Researcher: What is the target, and where does the binder sit?

Modeller: It is an Acidobacteriaceae protein containing a MIP18 family-like domain, possibly just that domain. The binder, a nanobody, covers a patch of loops edged by helices and strands. All structures here are models, so every effect on binding is a prediction, not a measurement.

Researcher: The target sequence is: MTQNDLVAALRDCYDPLLRRNIVELNLVRSATLTRDVDAPGATIPGVPPRYIAHVVLTAPGSDETANAQLIAQIENRLAGLPEISHSTVKLLAPAFPILNMRQN

The starting nanobody is: QVQLVESGGGLVQAGGSLRLSCAASGSISTYVYMGWYRQAPGKQRELVAAINLYGEIGYADSVKGRFTLSRDNAKNTVYLQMNSLKPEDTAVYYCNVDTLDEYWGQGTQVTVSS

Numbering is sequential along each chain, not by an antibody scheme. Each step alters the parent, the best design so far. Does p.Tyr33Leu + p.Asn52Arg weaken or strengthen binding?

Modeller: It is predicted to weaken it greatly. In the parent, CDR1's Tyr33 rests against target Phe96, while CDR2's Asn52 grazes the target's Pro60–Ser62 loop. The variant has no reliable placement, and either substitution could be responsible.

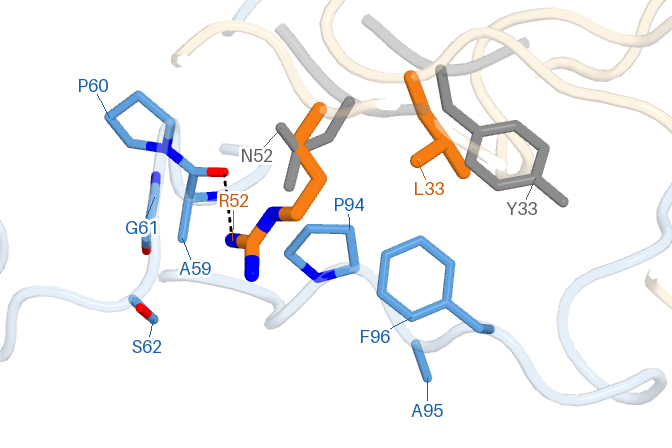
p.Tyr33Leu + p.Asn52Arg near target Pro60, Gly61 and Phe96, with old side chains gray, new ones orange and target residues blue. Each close-up shows one of several predicted models, with close polar atoms joined by dashes; the description keeps to bonds found in a majority of the models.

Researcher: What happens to binding with p.Ile28Leu + p.Tyr54Glu?

Modeller: It likely falls sharply, with no dependable pose. CDR1's Ile28 has no lasting contact, but CDR2's Tyr54 hydrogen-bonds to target Asp15 and lies against Leu17, Leu18, Pro60 and Gly61. Glutamate would replace that ring with a charge that could repel Asp15, though its effect isn't isolated.

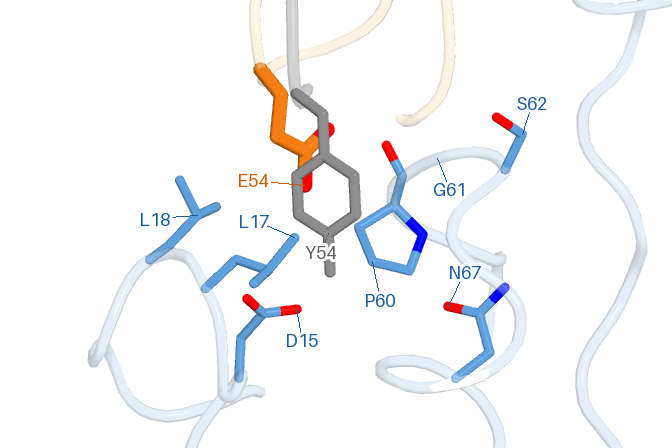
p.Tyr54Glu laid onto the parent's pose, near target Asp15, Leu17 and Leu18.

Researcher: After p.Tyr59Phe, does the nanobody bind more or less avidly?

Modeller: More avidly, the model suggests, so this becomes the parent. CDR2's Tyr59 only brushes target Leu99, and phenylalanine, lacking the hydroxyl, makes no steady contact. Binder Ser29 gains a hydrogen bond to target Arg20, but nothing at position 59 explains the gain.

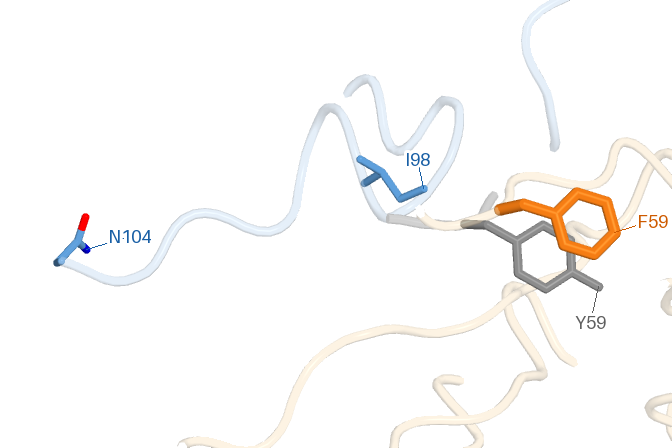
p.Tyr59Phe with target Ile98 and Asn104.

Researcher: Would p.Thr30Ser + p.Asp101Tyr improve, impair or maintain binding?

Modeller: It likely impairs it. CDR1's Thr30 touches target Leu25 and makes a backbone hydrogen bond to Asn26; serine keeps neither. Binder Ser29 and Leu100 also lose hydrogen bonds to target Arg20 and Arg29, respectively. CDR3 position 101 has no steady contact either way, so I suspect the serine.

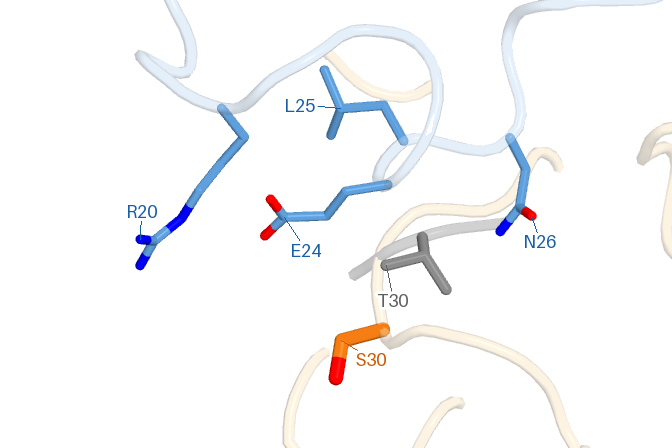
p.Thr30Ser with target Glu24, Leu25 and Asn26.

Researcher: Does p.Asn52Arg + p.Asn96Met give better affinity than the parent's?

Modeller: No, predicted affinity is much poorer. Arginine reaches further than asparagine, hydrogen-bonding to the target's Ala59 backbone and touching Gly61, Pro94 and Met101. In CDR3, Met96 meets target Phe96, where asparagine had no stable contact. These added contacts don't account for the loss.

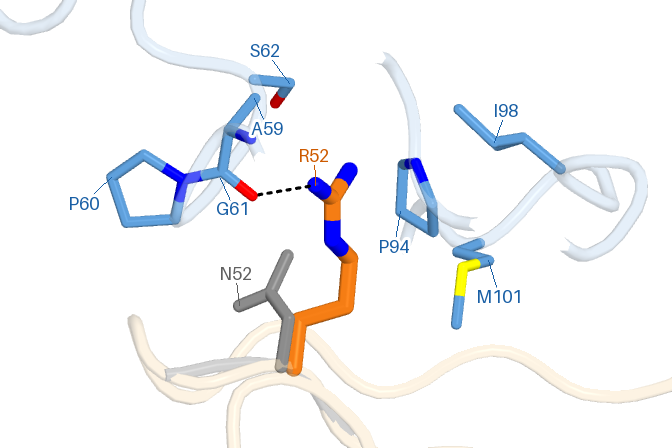
p.Asn52Arg with target Ala59, Gly61, Pro94 and Met101.

Researcher: Does p.Leu53Phe + p.Phe59Tyr weaken or strengthen binding?

Modeller: It weakens predicted binding severely, leaving no trustworthy pose. CDR2's Leu53 nestles among target Leu18, Leu25, Leu27 and Pro60, with a backbone hydrogen bond to Pro60. A rigid ring may not fit that hydrophobic hollow, but the variant also undoes the favorable substitution at 59.

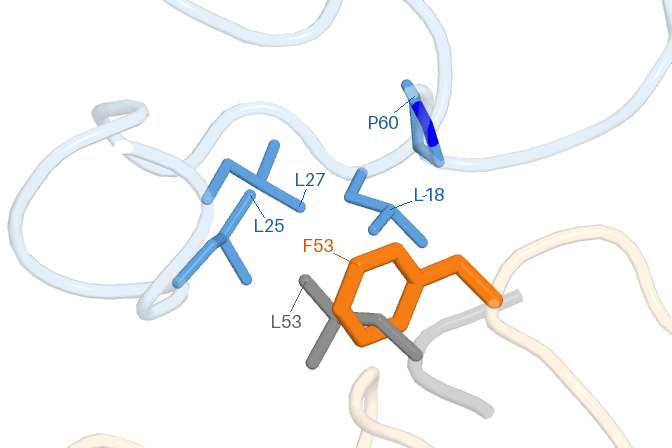
p.Leu53Phe with target Leu18, Leu25, Leu27 and Pro60.

Researcher: What happens with p.Asn52Arg alone?

Modeller: Binding likely drops steeply, and the model finds no convincing placement. Here arginine alone is responsible. Asparagine only skims target Pro60, Gly61 and Ser62, so I infer that a long, charged side chain is hard to accommodate beside this loop.

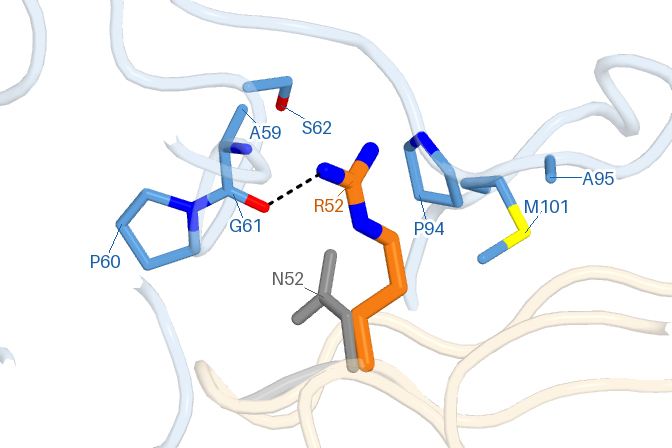
p.Asn52Arg with target Pro60, Gly61 and Ser62.

Researcher: After p.Tyr54Arg + p.Leu100Ile, is binding more or less avid?

Modeller: Less avid, by prediction. Arg54 forms a salt bridge with target Asp15 and a hydrogen bond to Asn67, but loses tyrosine's packing on Gly61, Asp63 and Ala66 and its backbone bond to Pro60. CDR3's Ile100 keeps leucine's backbone bond to target Arg29 but not its contact with Asn26. Either substitution could contribute.

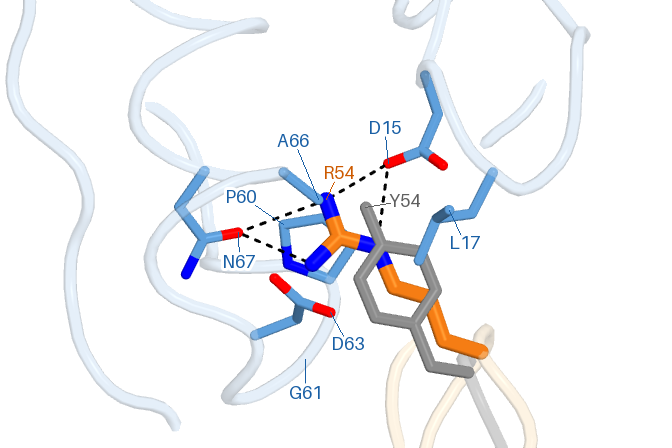
p.Tyr54Arg with target Asp15, Pro60 and Asn67.

Researcher: What is your estimate for p.Val32Pro + p.Asp101Tyr?

Modeller: It likely improves binding, and it becomes the parent. In CDR1, Val32 leans on target Thr58, whereas proline also meets Asn26 and Leu27, perhaps by stiffening its loop. Binder Thr30 gains packing on target Glu24, and Thr99 on Asn26, while binder Leu100 loses its contacts. Position 101 still has no steady partner, but neither substitution can be credited alone.

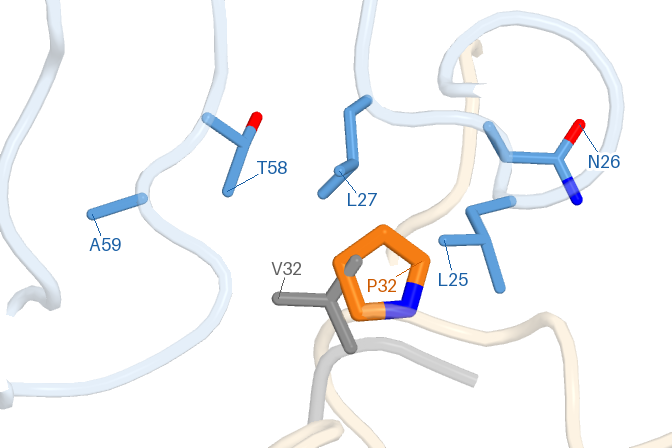
p.Val32Pro with target Asn26, Leu27 and Thr58.

Researcher: Does p.Asn52Arg give better affinity on this parent?

Modeller: No, computed affinity is far poorer. Arginine trades asparagine's light touch for a bond to the target's Ala59 backbone and packing on Gly61 and Pro94. The nanobody shifts, and its Ser29, Thr30 and Ala50 lose target Arg20, Glu24 and Phe96, respectively. Making room seems to cost contacts elsewhere.

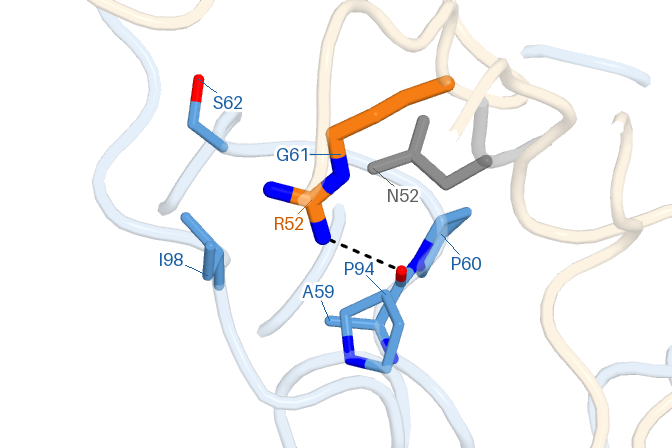
p.Asn52Arg with target Ala59, Gly61 and Pro94.

Researcher: Does p.Thr30Ser alone weaken or strengthen binding?

Modeller: The prediction is a large weakening. Serine keeps the backbone bond to target Asn26 and finds Arg20, but gives up packing on Glu24 and Leu25. Binder Tyr54 and Thr99 also lose backbone bonds. Threonine's methyl group probably helps seat CDR1.

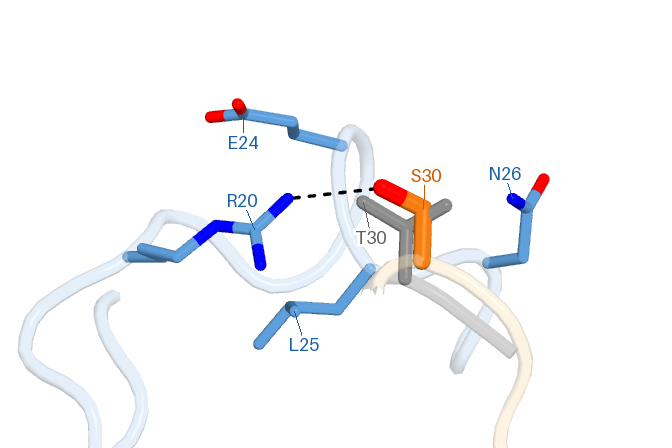
p.Thr30Ser with target Arg20, Glu24, Leu25 and Asn26.

Researcher: What happens with p.Pro32Thr + p.Tyr33Pro?

Modeller: Binding likely goes down a long way. Thr32 just grazes target Asn26, losing proline's hold on Leu27 and Thr58. Pro33 touches target Ala95 as well as Phe96, but the pose moves: binder Tyr31 comes onto the target, while Ser29 and Thr30 lose hydrogen bonds. Moving the proline may reshape CDR1.

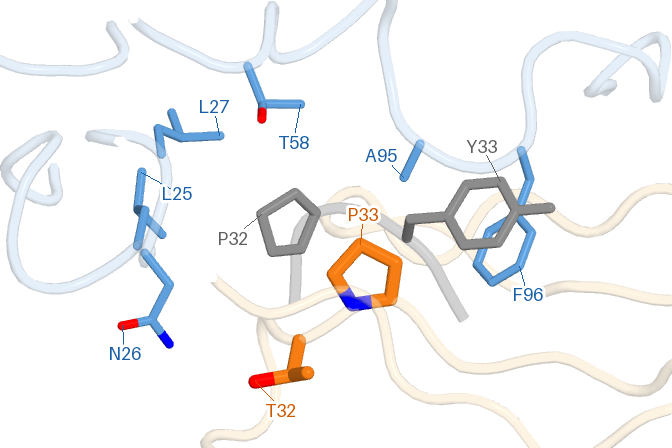
p.Pro32Thr + p.Tyr33Pro with target Asn26, Thr58, Ala95 and Phe96.

Researcher: After p.Glu102Val, is binding more or less avid?

Modeller: Apparently neither; predicted binding is about unchanged, and the parent stays. Neither glutamate nor valine at this CDR3 position steadily touches the target, which may explain the tolerance. Binder Tyr33 adds a contact with target Pro94, without evident benefit.

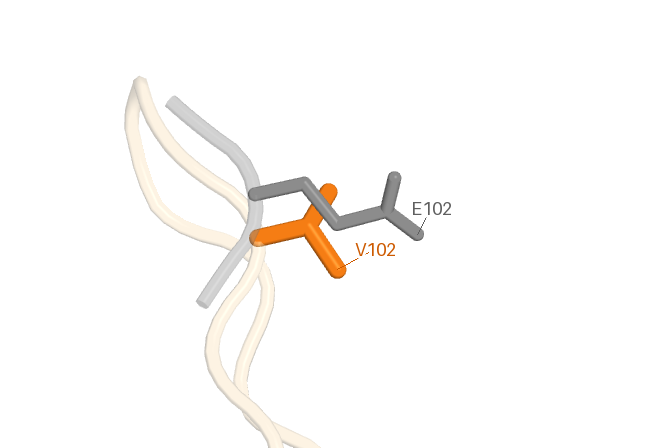
p.Glu102Val, with no target residue close enough to draw.

Researcher: Would p.Asp98Met improve, impair or maintain binding?

Modeller: It likely maintains it, so the parent is kept. CDR3's Asp98 forms a salt bridge with target Arg29, which methionine only brushes, and binder Ala50 loses target Phe96. The bridge seems dispensable, perhaps because water competes for both charges.

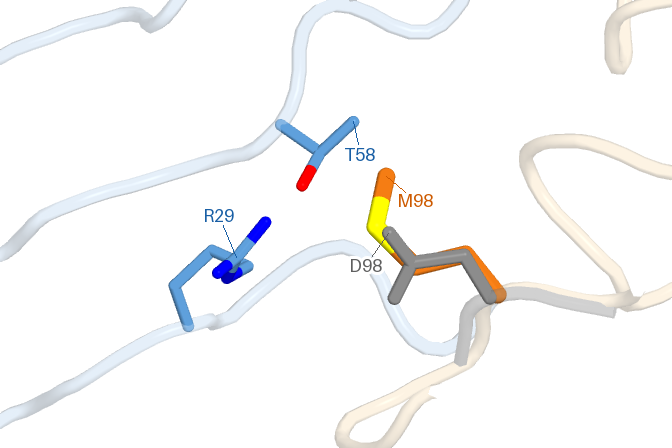
p.Asp98Met with target Arg29 and Thr58.

Researcher: Does p.Thr30Ser + p.Asn52Arg improve on the parent's affinity?

Modeller: No, modelled affinity is much worse, as with each alone. Ser30 again swaps packing on target Glu24 and Leu25 for a bond to Arg20, and Arg52 reaches the target's Ala59 backbone. The pose shifts, and binder Thr99 loses target Asn26 and Arg29.

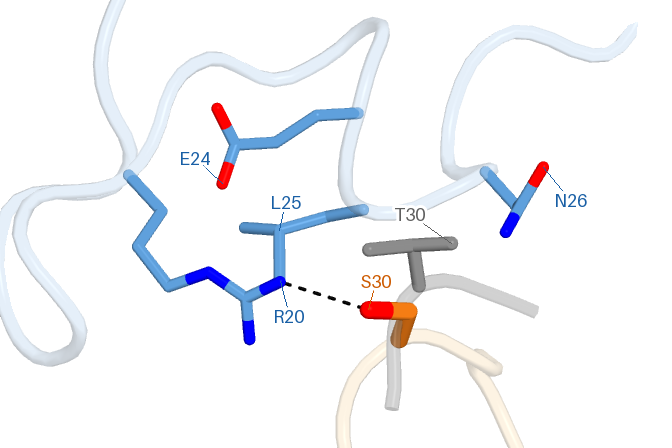
p.Thr30Ser with target Arg20, Glu24, Leu25 and Asn26.

Researcher: Does p.Thr30Arg weaken or strengthen binding?

Modeller: It is expected to weaken it greatly. Arginine makes a salt bridge with target Glu24 but brings its positive charge near Arg20, and threonine's contacts with Leu25 and Asn26 vanish. Taken with serine, this suggests the spot needs threonine's compact, branched shape.

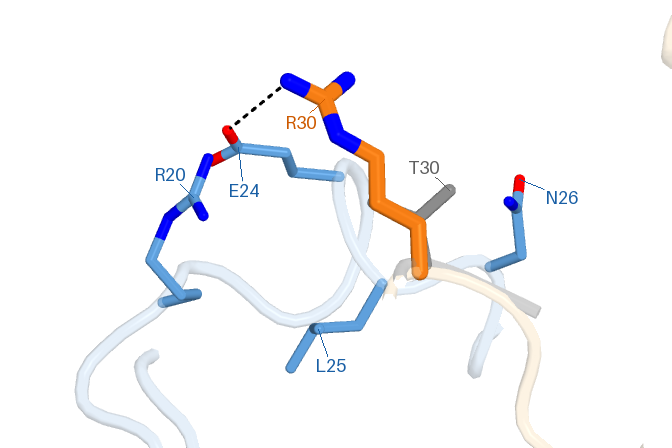
p.Thr30Arg with target Arg20, Glu24 and Asn26.

Researcher: What happens with p.Asn52Arg + p.Gly58Arg?

Modeller: Binding likely goes down. Arg52 again reaches target Ala59, Gly61 and Pro94, while CDR2's Arg58 lies against target Phe96, which glycine hardly meets. In the shifted pose, binder Tyr37 gains target Pro97, but binder Leu53 loses its backbone bond to Pro60. The predicted loss is smaller than with Arg52 alone, so Arg58 may partly compensate.

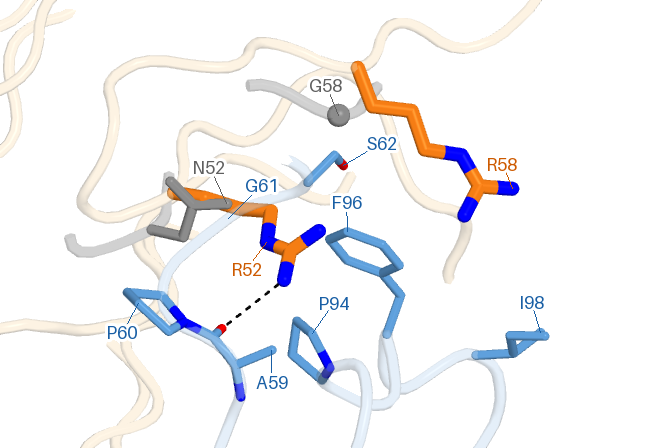
p.Asn52Arg + p.Gly58Arg with target Ala59, Gly61, Pro94 and Phe96.

Researcher: After p.Tyr54Val, is binding more or less avid?

Modeller: Far less avid, the model indicates. Valine holds only target Pro60, losing tyrosine's hydrogen bond to Asp15 and its packing from Leu17 and Leu18 across to Ala66. Binder Leu53 also loses its backbone bond. Valine is presumably too short to span this surface.

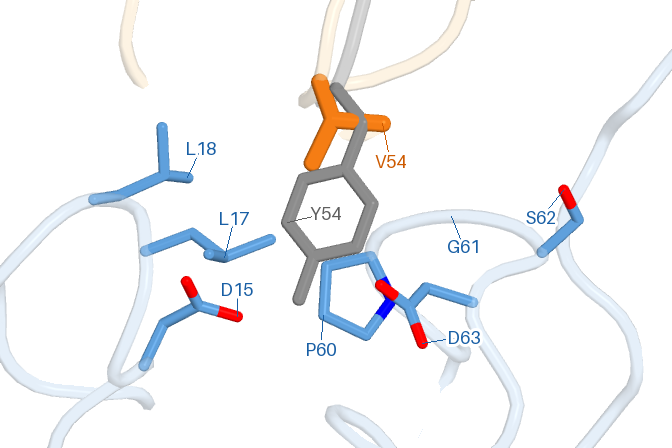
p.Tyr54Val with target Asp15, Leu17, Leu18 and Pro60.

Researcher: Which design is best overall?

Modeller: The one carrying p.Val32Pro + p.Tyr59Phe + p.Asp101Tyr. It is predicted to bind far better than the starting nanobody, with a confidently modelled interface.

Its sequence is: QVQLVESGGGLVQAGGSLRLSCAASGSISTYPYMGWYRQAPGKQRELVAAINLYGEIGFADSVKGRFTLSRDNAKNTVYLQMNSLKPEDTAVYYCNVDTLYEYWGQGTQVTVSS

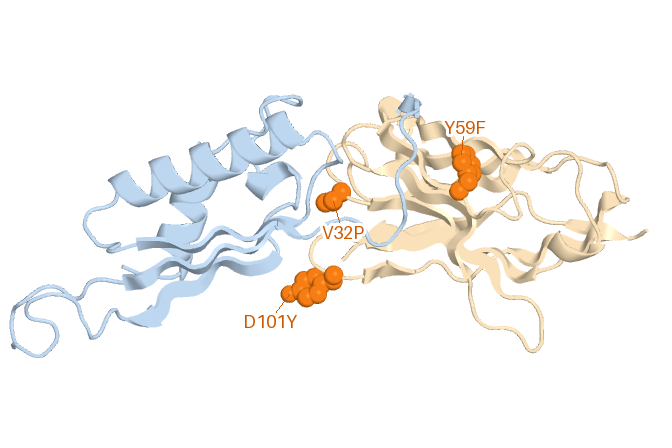
The final complex, with the target pale blue, the binder pale orange and side chains that differ from the start as orange spheres.

Researcher: So what does this target want from a binder?

Modeller: The predictions favor close shape fit in CDR1 and CDR2. Binder position 54 suits tyrosine, whose ring covers target Leu17, Leu18 and Pro60 while hydrogen-bonding to Asp15. Position 30 suits threonine against target Glu24, Leu25 and Asn26. On evidence from paired substitutions, leucine suits 53 and proline suits 32, both beside target Leu27.

Around these, binder Tyr33, Leu47 and Ala50 surround target Phe96, while binder Ser29, Glu56 and Thr99 hydrogen-bond to target Arg20, Ser62 and Arg29, respectively. Phenylalanine is favored at 59 for unclear reasons, and 98 and 102 tolerate the substitutions tried.

The models argue against arginine in place of the small Asn52, serine or arginine at 30, and valine or, less certainly, a charged residue at 54. New salt bridges do not appear to repay lost packing and backbone hydrogen bonds.